Engineer: The site is a patch of strands and loops on a DUF3124 domain-containing protein from Roseibium, where oily side chains lie among charged ones. A binder has to repay the cost of stripping water from that mixed surface.

The target sequence is: MFKSLSGLFFSLAVLWTAAASAQDVTEKVLGETIYVPAYSRIFSYPNRSDLLATTLAVHNVDPDTTLTLTRVDYHGEDGKLLRSLLEAPFELAPLQSKTVLIPINDTSGGVGANFIVVWTAGKPTLGPIAEAIMTSGSGGPGPSFTSRGRVIARQQAE

The starting design, a 66-residue helical minibinder, is: SQEEREAHTDHELGILRNNVRYNIKEGDFELARLLVQLMKDIAINERQLQAALAVEREFDAAYAAQ

The two are predicted to dock like this:
């Protein structure tokens, strides 16, 4: 009797721990800071580079909740803030995306630029996907690739 | 290849270092701190980790001096 009760208690504790871990996989949060690497050109040889256009795309992947973009800043390879791309907070409706273009003739970002994207929400929300899409502007086949944003801070829901 | 991954990470660490320094200069120590942490997180070899730790020491000194 006594040993059976102890065994049952341990089993319940293990199940509780596993359930809590599974819930963290799709956590909803109140805000994030996202770092997105971007490239206004890339090297093909030590002394040659090819120019790229860059599109930042921010996708609200939450089907129910509006989030607010509060900061979209473009920094160059030297770290300098080149543009603040929001004039005012921007509401991003459920499943809406916002895009920003850095055109191919804007070379100020250099080989390694980035975006800093900050968002908040009034209630727990799935974090958006932020990515940069780089494309060649030449008339022939050229490089096209994406850079996925990386969350560097979260405001947890309580 | 591993060699290509190390070269890519070296480039990204250089960009992050510049962003840390810019944000320290502008007084955004909270963003600078997050970027230092990202530098440490992406390092894939000892040399890269030591480069990130050097930037962390630079951040710590600047933060203490404010």
């Amino acid at each position: 009797m006594f040993k059976s009760l102890s065994g049952l208690f341990f089993s319940l504790a293990v199940l509780w721990t596993a359930a809590a871990s599974a819930q963290d996989v799709t956590e909803k949060v109140l805000g994030e800071t996202i770092y997105v690497p971007a490239y206004s050109r890339i090297f093909s040889y030590p002394n040659r580079s090819d120019l790229l256009a860059t599109t930042l795309a921010v996708h609200n992947v939450d089907p129910d909740t509006t989030l607010t973009l509060t900061r979209v800043d473009y920094h160059g390879e030297d770290g300098k803030l080149l543009r603040s791309l929001l004039e005012a907070p921007f509401e991003l409706a459920p499943l809406q995306s916002k895009t920003v273009l850095i055109p191919i003739n804007d070379t100020s970002g250099g080989v390694g630029a980035n975006f800093i994207v900050v968002w908040t929400a009034g209630k727990p929300t799935l974090g958006p996907i932020a990515e940069a899409i780089m494309t060649s502007g030449s008339g022939g086949p050229g490089p096209s690739f994406t850079s996925r944003g990386r969350v560097i801070a979260r405001q947890q829901a309580e | 290849s591993q060699e290509e991954r190390e070269a890519h990470t070296d480039h990204e660490l250089g960009i992050l270092r510049n962003n840390v320094r810019y944000n320290i200069k502008e007084g955004d120590f909270e963003l600078a701190r997050l970027l230092v942490q990202l530098m440490k997180d992406i390092a894939i070899n000892e040399r890269q980790l030591q480069a990130a730790l050097a930037v962390e020491r630079e951040f710590d000194a600047a933060y203490a001096a404010q």

Analyst: None of these binders has been made or assayed, so every structure and outcome is a prediction. Each candidate is built from and compared with the template, the best design so far. Initially that is the starting design, which has no reliable placement on the target.

Engineer: What comes of changing the binder's L to G at position 16 and Y to W at position 22 in helix 1, with I to T at position 42 in helix 2?

Analyst: The candidate ranks lower, and its placement stays uncertain. Glycine can loosen a helix, but its effect can't be separated from the other edits.

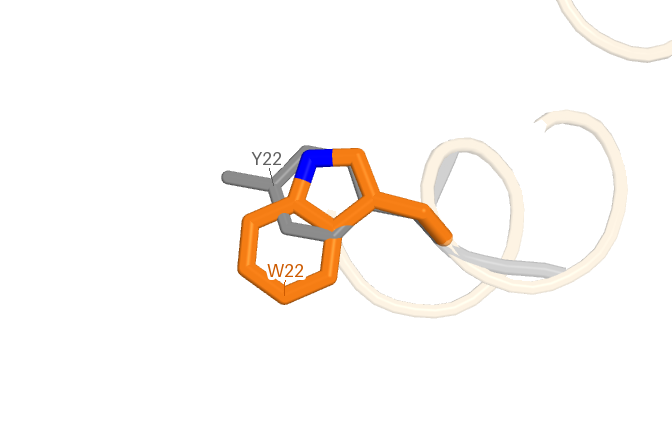
Y to W at position 22, with the old side chain gray and the new one orange; target residues, blue in close-ups, are too distant to appear here. Throughout, dashed lines are the polar contacts of just the one model drawn; a bond that most other predictions lack is treated as absent in the text.

Engineer: And H to S at position 11 in helix 1, with L to E at position 34 and L to D at position 38 in helix 2?

Analyst: That set is computed to be unfavorable. Replacing two leucines with acids removes oily surface, though there are no dependable contacts to confirm that as the cause.

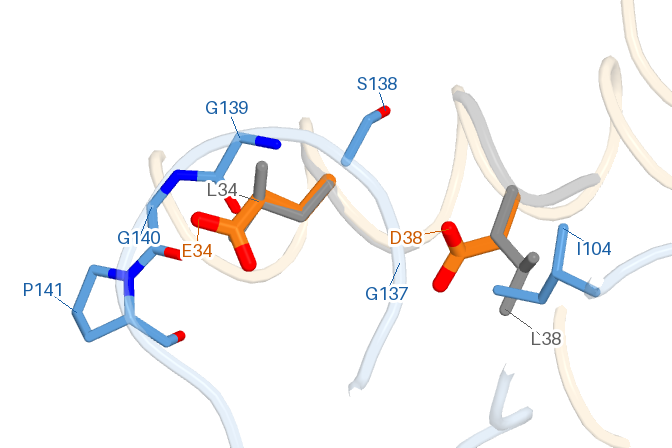
L to E at position 34 and L to D at position 38, with target I104 and G137 through P141.

Engineer: How about I to M at position 15 in helix 1, Y to A at position 22 and L to R at position 38?

Analyst: Together they rank lower. The binder loses a ring and gains a charge, and still finds no definite seat.

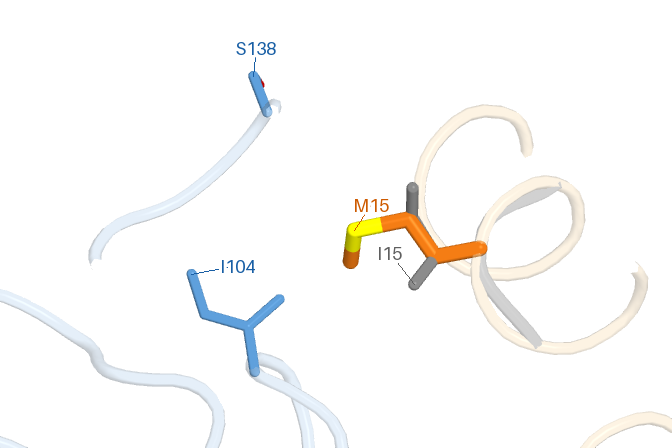
I to M at position 15, with target I104 and S138.

Engineer: What does L to S at position 31, in helix 2, do alone?

Analyst: It is computed to be unfavorable. Serine is less suited to a helix than leucine, a possible reason in the absence of trustworthy contacts.

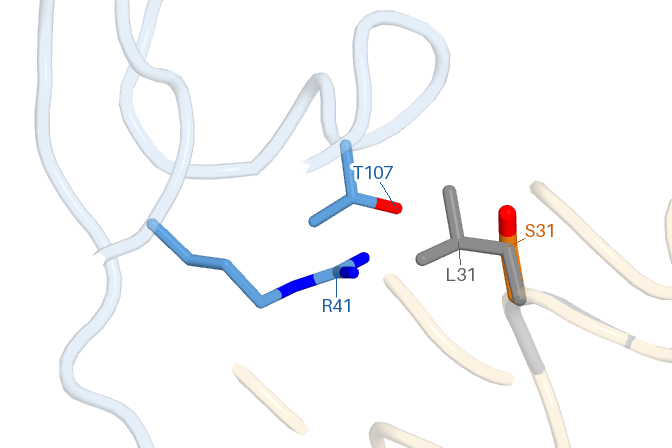
L to S at position 31, with target R41 and T107.

Engineer: Suppose Y to M at position 22 comes with D to Q at position 28, in the binder's loop?

Analyst: This candidate ranks lower. A ring and a negative charge go, but the docking is too uncertain to say which matters.

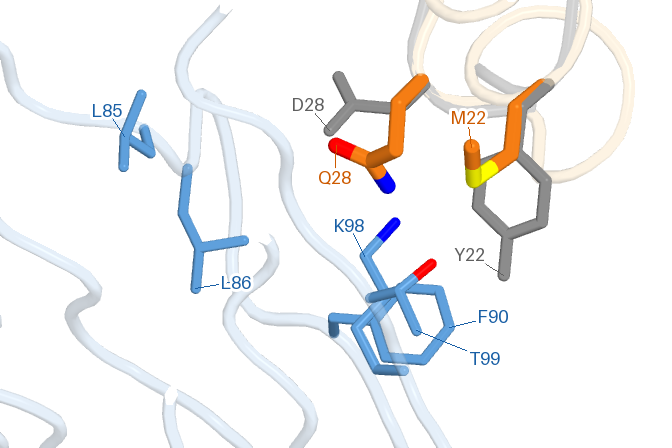
Y to M at position 22 and D to Q at position 28, with target L85, L86, F90, K98 and T99.

Engineer: What about E to D at position 12 in helix 1, D to E at position 28 and L to F at position 38?

Analyst: The combination is computed to be unfavorable. Both acids keep their charge and position 38 turns aromatic, yet no clear interface emerges to explain the result.

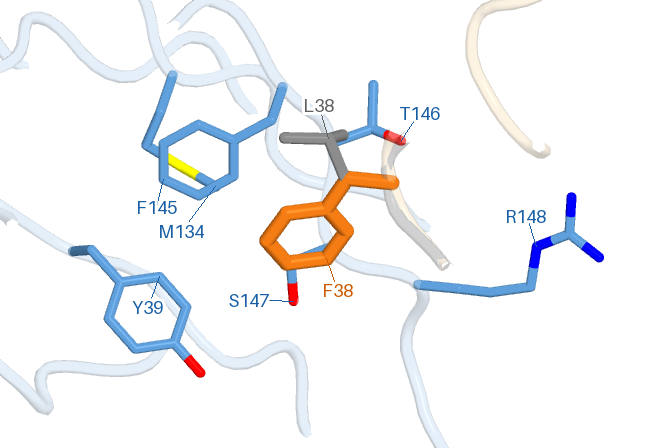
L to F at position 38, with target Y39, M134 and F145 through R148.

Engineer: And L to Y at position 16 by itself?

Analyst: It ranks lower. Tyrosine is bulkier and more polar than leucine, but where either meets the target is unresolved.

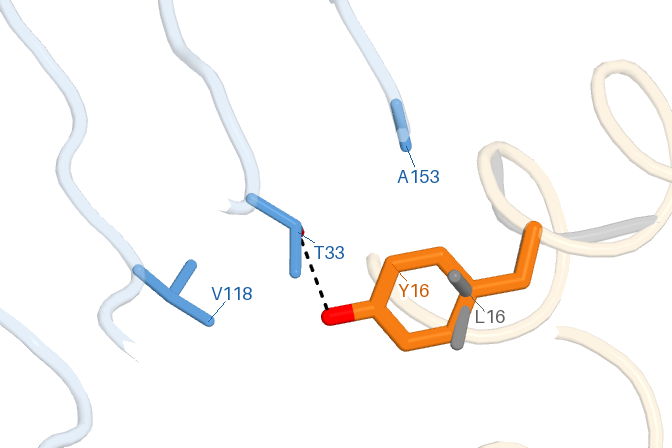
L to Y at position 16, with target T33, V118 and A153.

Engineer: How do I to M at position 15, Y to M at position 22 and D to V at position 28 fare?

Analyst: They are computed to be unfavorable as a group. All the new side chains are nonpolar, and the binder remains without a convincing placement.

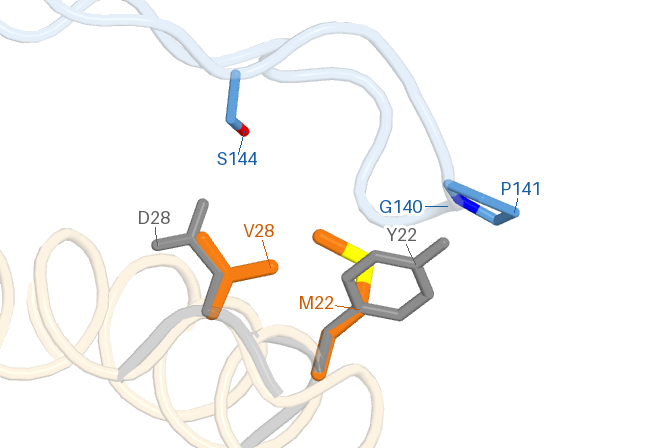
Y to M at position 22 and D to V at position 28, with target G140, P141 and S144.

Engineer: What about L to I at position 34?

Analyst: That ranks lower, so the starting design is still the template. Isoleucine branches near the backbone, which may suit the helix less; no reliable contacts settle the question.

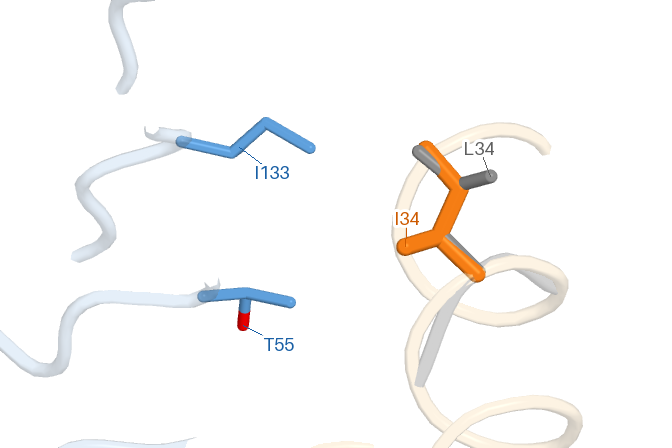
L to I at position 34, with target T55 and I133.

Engineer: What follows from H to F at position 8 and H to F at position 11, both in helix 1?

Analyst: The pair ranks higher and becomes the template. The binder now has a well-defined placement, with its F11 against target loop residues V111 and G112, and its F8 just grazing target Y39. A nonpolar ring plausibly suits valine and the exposed backbone of glycine better than histidine does. The contacts point toward F11, but neither edit is isolated.

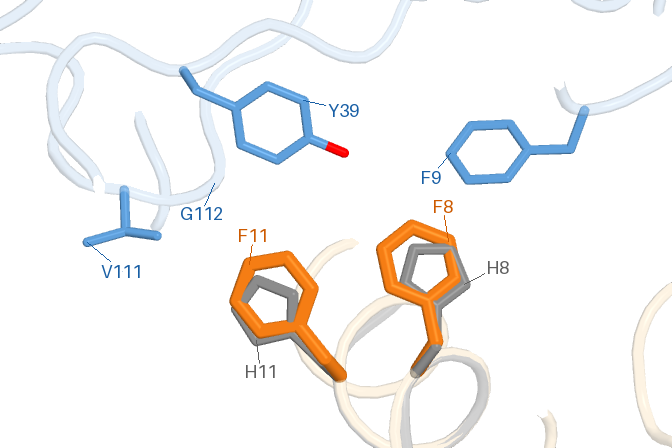
H to F at positions 8 and 11, with target F9, Y39, V111 and G112.

Engineer: On that template, what does Y to F at position 22 do?

Analyst: It is computed to be strongly unfavorable. Binder Y22 lies against target H75, G79, K80 and L81, and with phenylalanine the whole placement becomes uncertain. Only a hydroxyl is removed, so this partly polar patch may prefer a polar group. No hydrogen bond is predicted for Y22, however, and the contacts don't explain so large a drop.

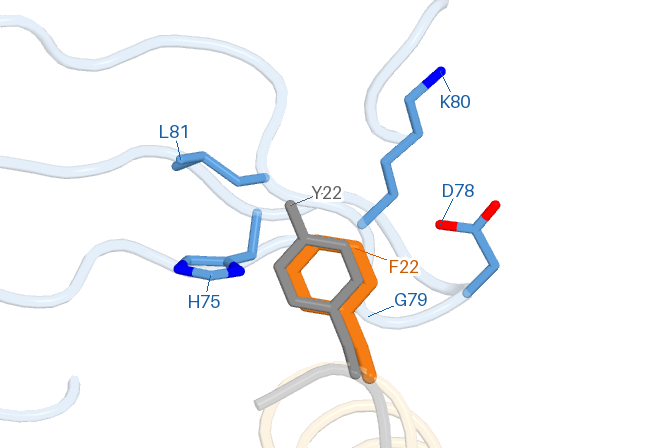
Y to F at position 22, with target H75 and D78 through L81.

Engineer: And N to L at position 19, in helix 1?

Analyst: This ranks far higher and is carried forward. The asparagine only brushes target H75, G76, G79 and N114, whereas leucine nestles against target Y35, H75 and G79. The likely reason is that an amide is costly to bury without hydrogen-bond partners, while a hydrocarbon of similar size sits comfortably against those rings.

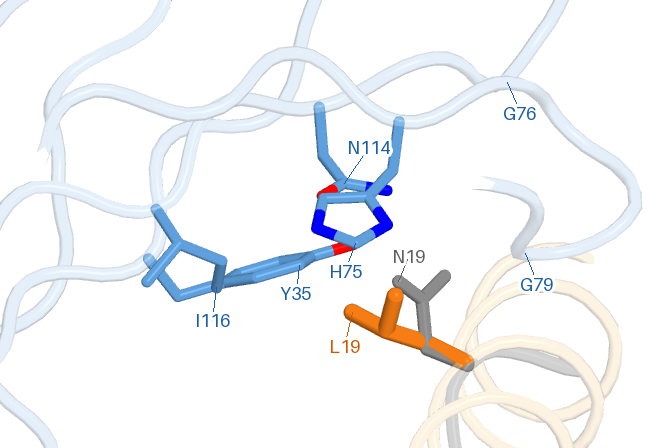
N to L at position 19, with target Y35, H75, G76, G79, N114 and I116.

Engineer: How about Y to N at position 22, with L to V at position 35 and I to W at position 42 in helix 2?

Analyst: The candidate ranks lower, and the template stays. Binder N22 hydrogen-bonds to the backbone of target G79 and still meets K80, but loses the tyrosine's contact with H75 and L81. Binder V35 gives up leucine's light touch on target Y35 and I152. Binder W42 rests on target Y35 and R150, where isoleucine only skims R150, and binder E12 gains a hydrogen bond to target Y39. The lost packing may outweigh those gains, though no single edit can be blamed.

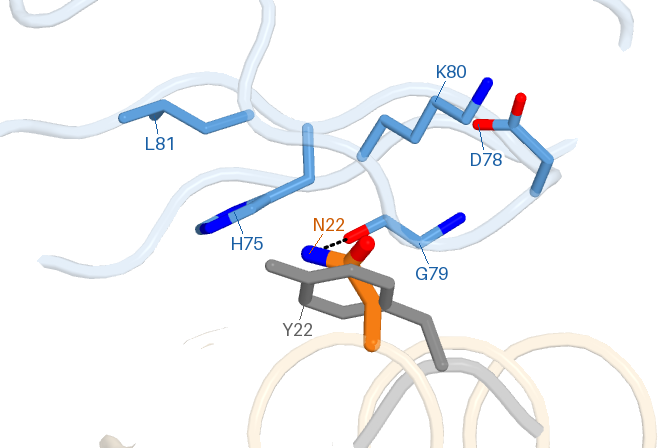
Y to N at position 22, with target H75 and D78 through L81.

Engineer: What about L to A at position 34 and Q to D at position 37, both in helix 2?

Analyst: The ranking is essentially unchanged, so the template is kept. Binder L34 covers target T33, I152 and A153, while alanine reaches only I152. Binder L35 now settles onto I152, perhaps compensating. Position 37 makes no lasting contact either way.

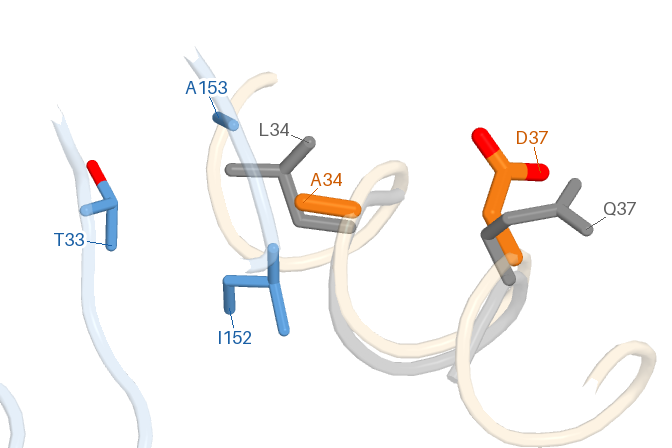
L to A at position 34 and Q to D at position 37, with target T33, I152 and A153.

Engineer: And L to Y at position 31?

Analyst: It ranks far lower. Binder L31 sits against target I116, an aliphatic pairing, and with tyrosine the binder has no dependable placement. The larger, polar-tipped ring probably fits poorly there.

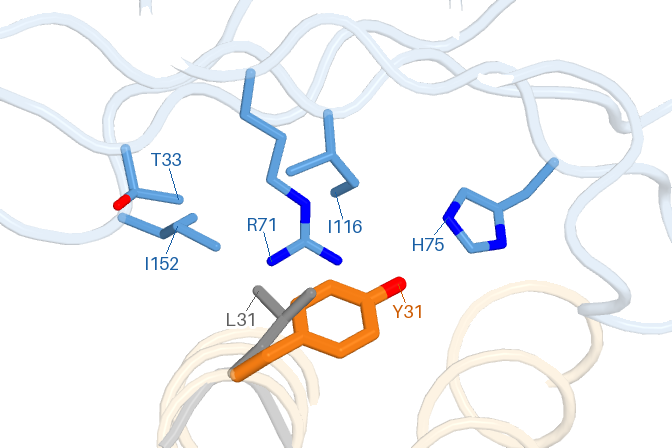
L to Y at position 31, with target T33, R71, H75, I116 and I152.

Engineer: What does I to V at position 15 do?

Analyst: It ranks about level and isn't adopted. Isoleucine touches target E77 and G112, and the shorter valine keeps only G112, which suggests that the extra reach adds little.

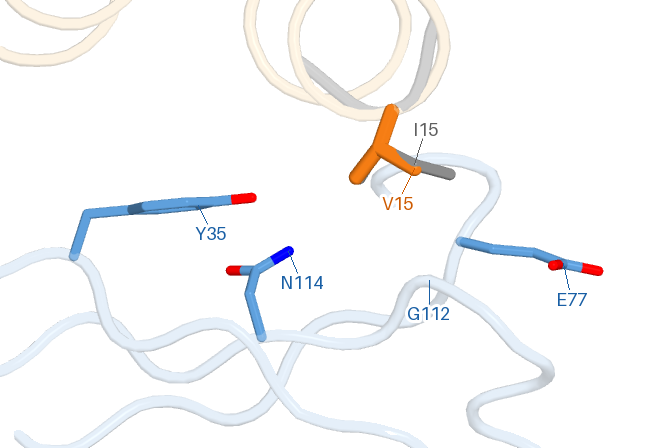
I to V at position 15, with target Y35, E77, G112 and N114.

Engineer: How do L to Y at position 34 and L to V at position 38 fare?

Analyst: They are computed to be highly unfavorable. In the template, L34 meets target T33, I152 and A153, and L38 spans target Y35 and I152. The candidate can't be placed with confidence. Crowding at 34, a gap at 38, or both could be responsible.

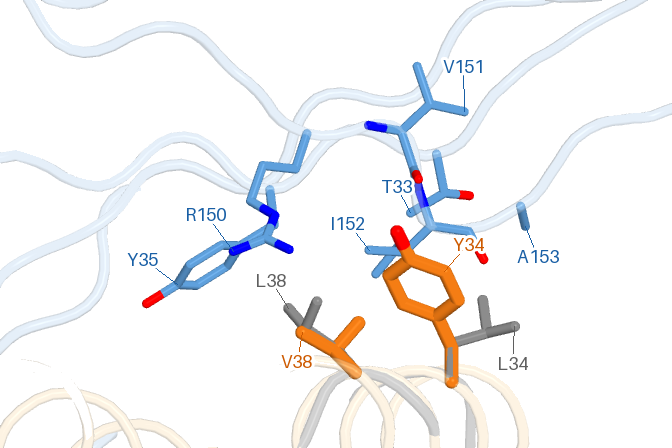
L to Y at position 34 and L to V at position 38, with target T33, Y35 and R150 through A153.

Engineer: And L to A at position 34, L to F at position 38 and D to E at position 41, all in helix 2?

Analyst: That set is computed to be favorable and becomes the template. Binder F38 keeps leucine's contacts with target Y35 and I152 and adds R150; a flat ring can lie well against both tyrosine and arginine. Binder A34 again retains only target I152, with binder L35 joining it, while position 41 has no steady contact before or after. F38 is a plausible contributor, perhaps given room by alanine, but it isn't isolated. The same edit belongs to a lower-ranking candidate on the starting design, so context seems to matter.

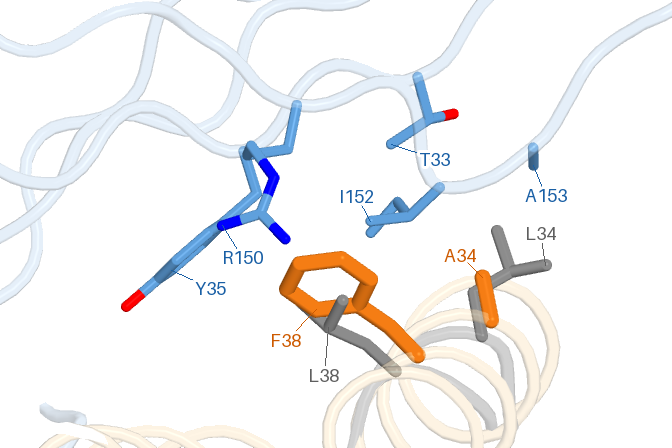
L to F at position 38 and L to A at position 34, with target T33, Y35, R150, I152 and A153.

Engineer: Which design is best overall?

Analyst: That latest template, which ranks far higher than the start and has a confidently predicted interface. It carries the new residues F8, F11, L19, A34, F38 and E41.

Its sequence is: SQEEREAFTDFELGILRNLVRYNIKEGDFELARALVQFMKEIAINERQLQAALAVEREFDAAYAAQ

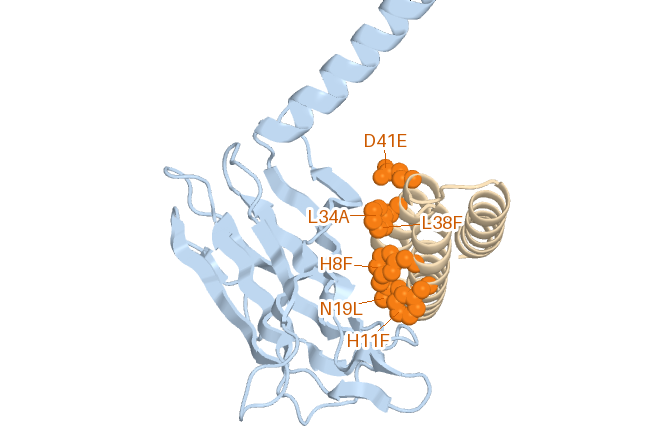
The whole final complex, with the target pale blue, the binder pale orange and the side chains that differ from the start as orange spheres.

Engineer: So what does this target want from a binder?

Analyst: The predictions favor a largely nonpolar face across two helices. On helix 1, that means an aromatic at 11 against target V111 and G112, isoleucine or valine at 15, and leucine at 16 against target Y35. The clearest single-edit evidence supports leucine at 19, against target Y35, H75 and G79, and tyrosine at 22, against target H75 and the neighboring loop.

On helix 2, they favor leucine at 31 on target I116, alanine or leucine at 34 and leucine at 35 on target I152, and a sizable nonpolar residue at 38. The best design pairs F38 with A34. It also has a hydrogen bond from binder N18 to the backbone of target E77 and a salt bridge from binder D28 to target R71, though neither is examined alone.

The predictions argue against asparagine at 19, removing the hydroxyl at 22, serine or tyrosine at 31, and pairing tyrosine at 34 with valine at 38. They favor side chains matched in size and polarity to each patch, since extra bulk or new hydrogen bonds don't by themselves ensure a higher rank.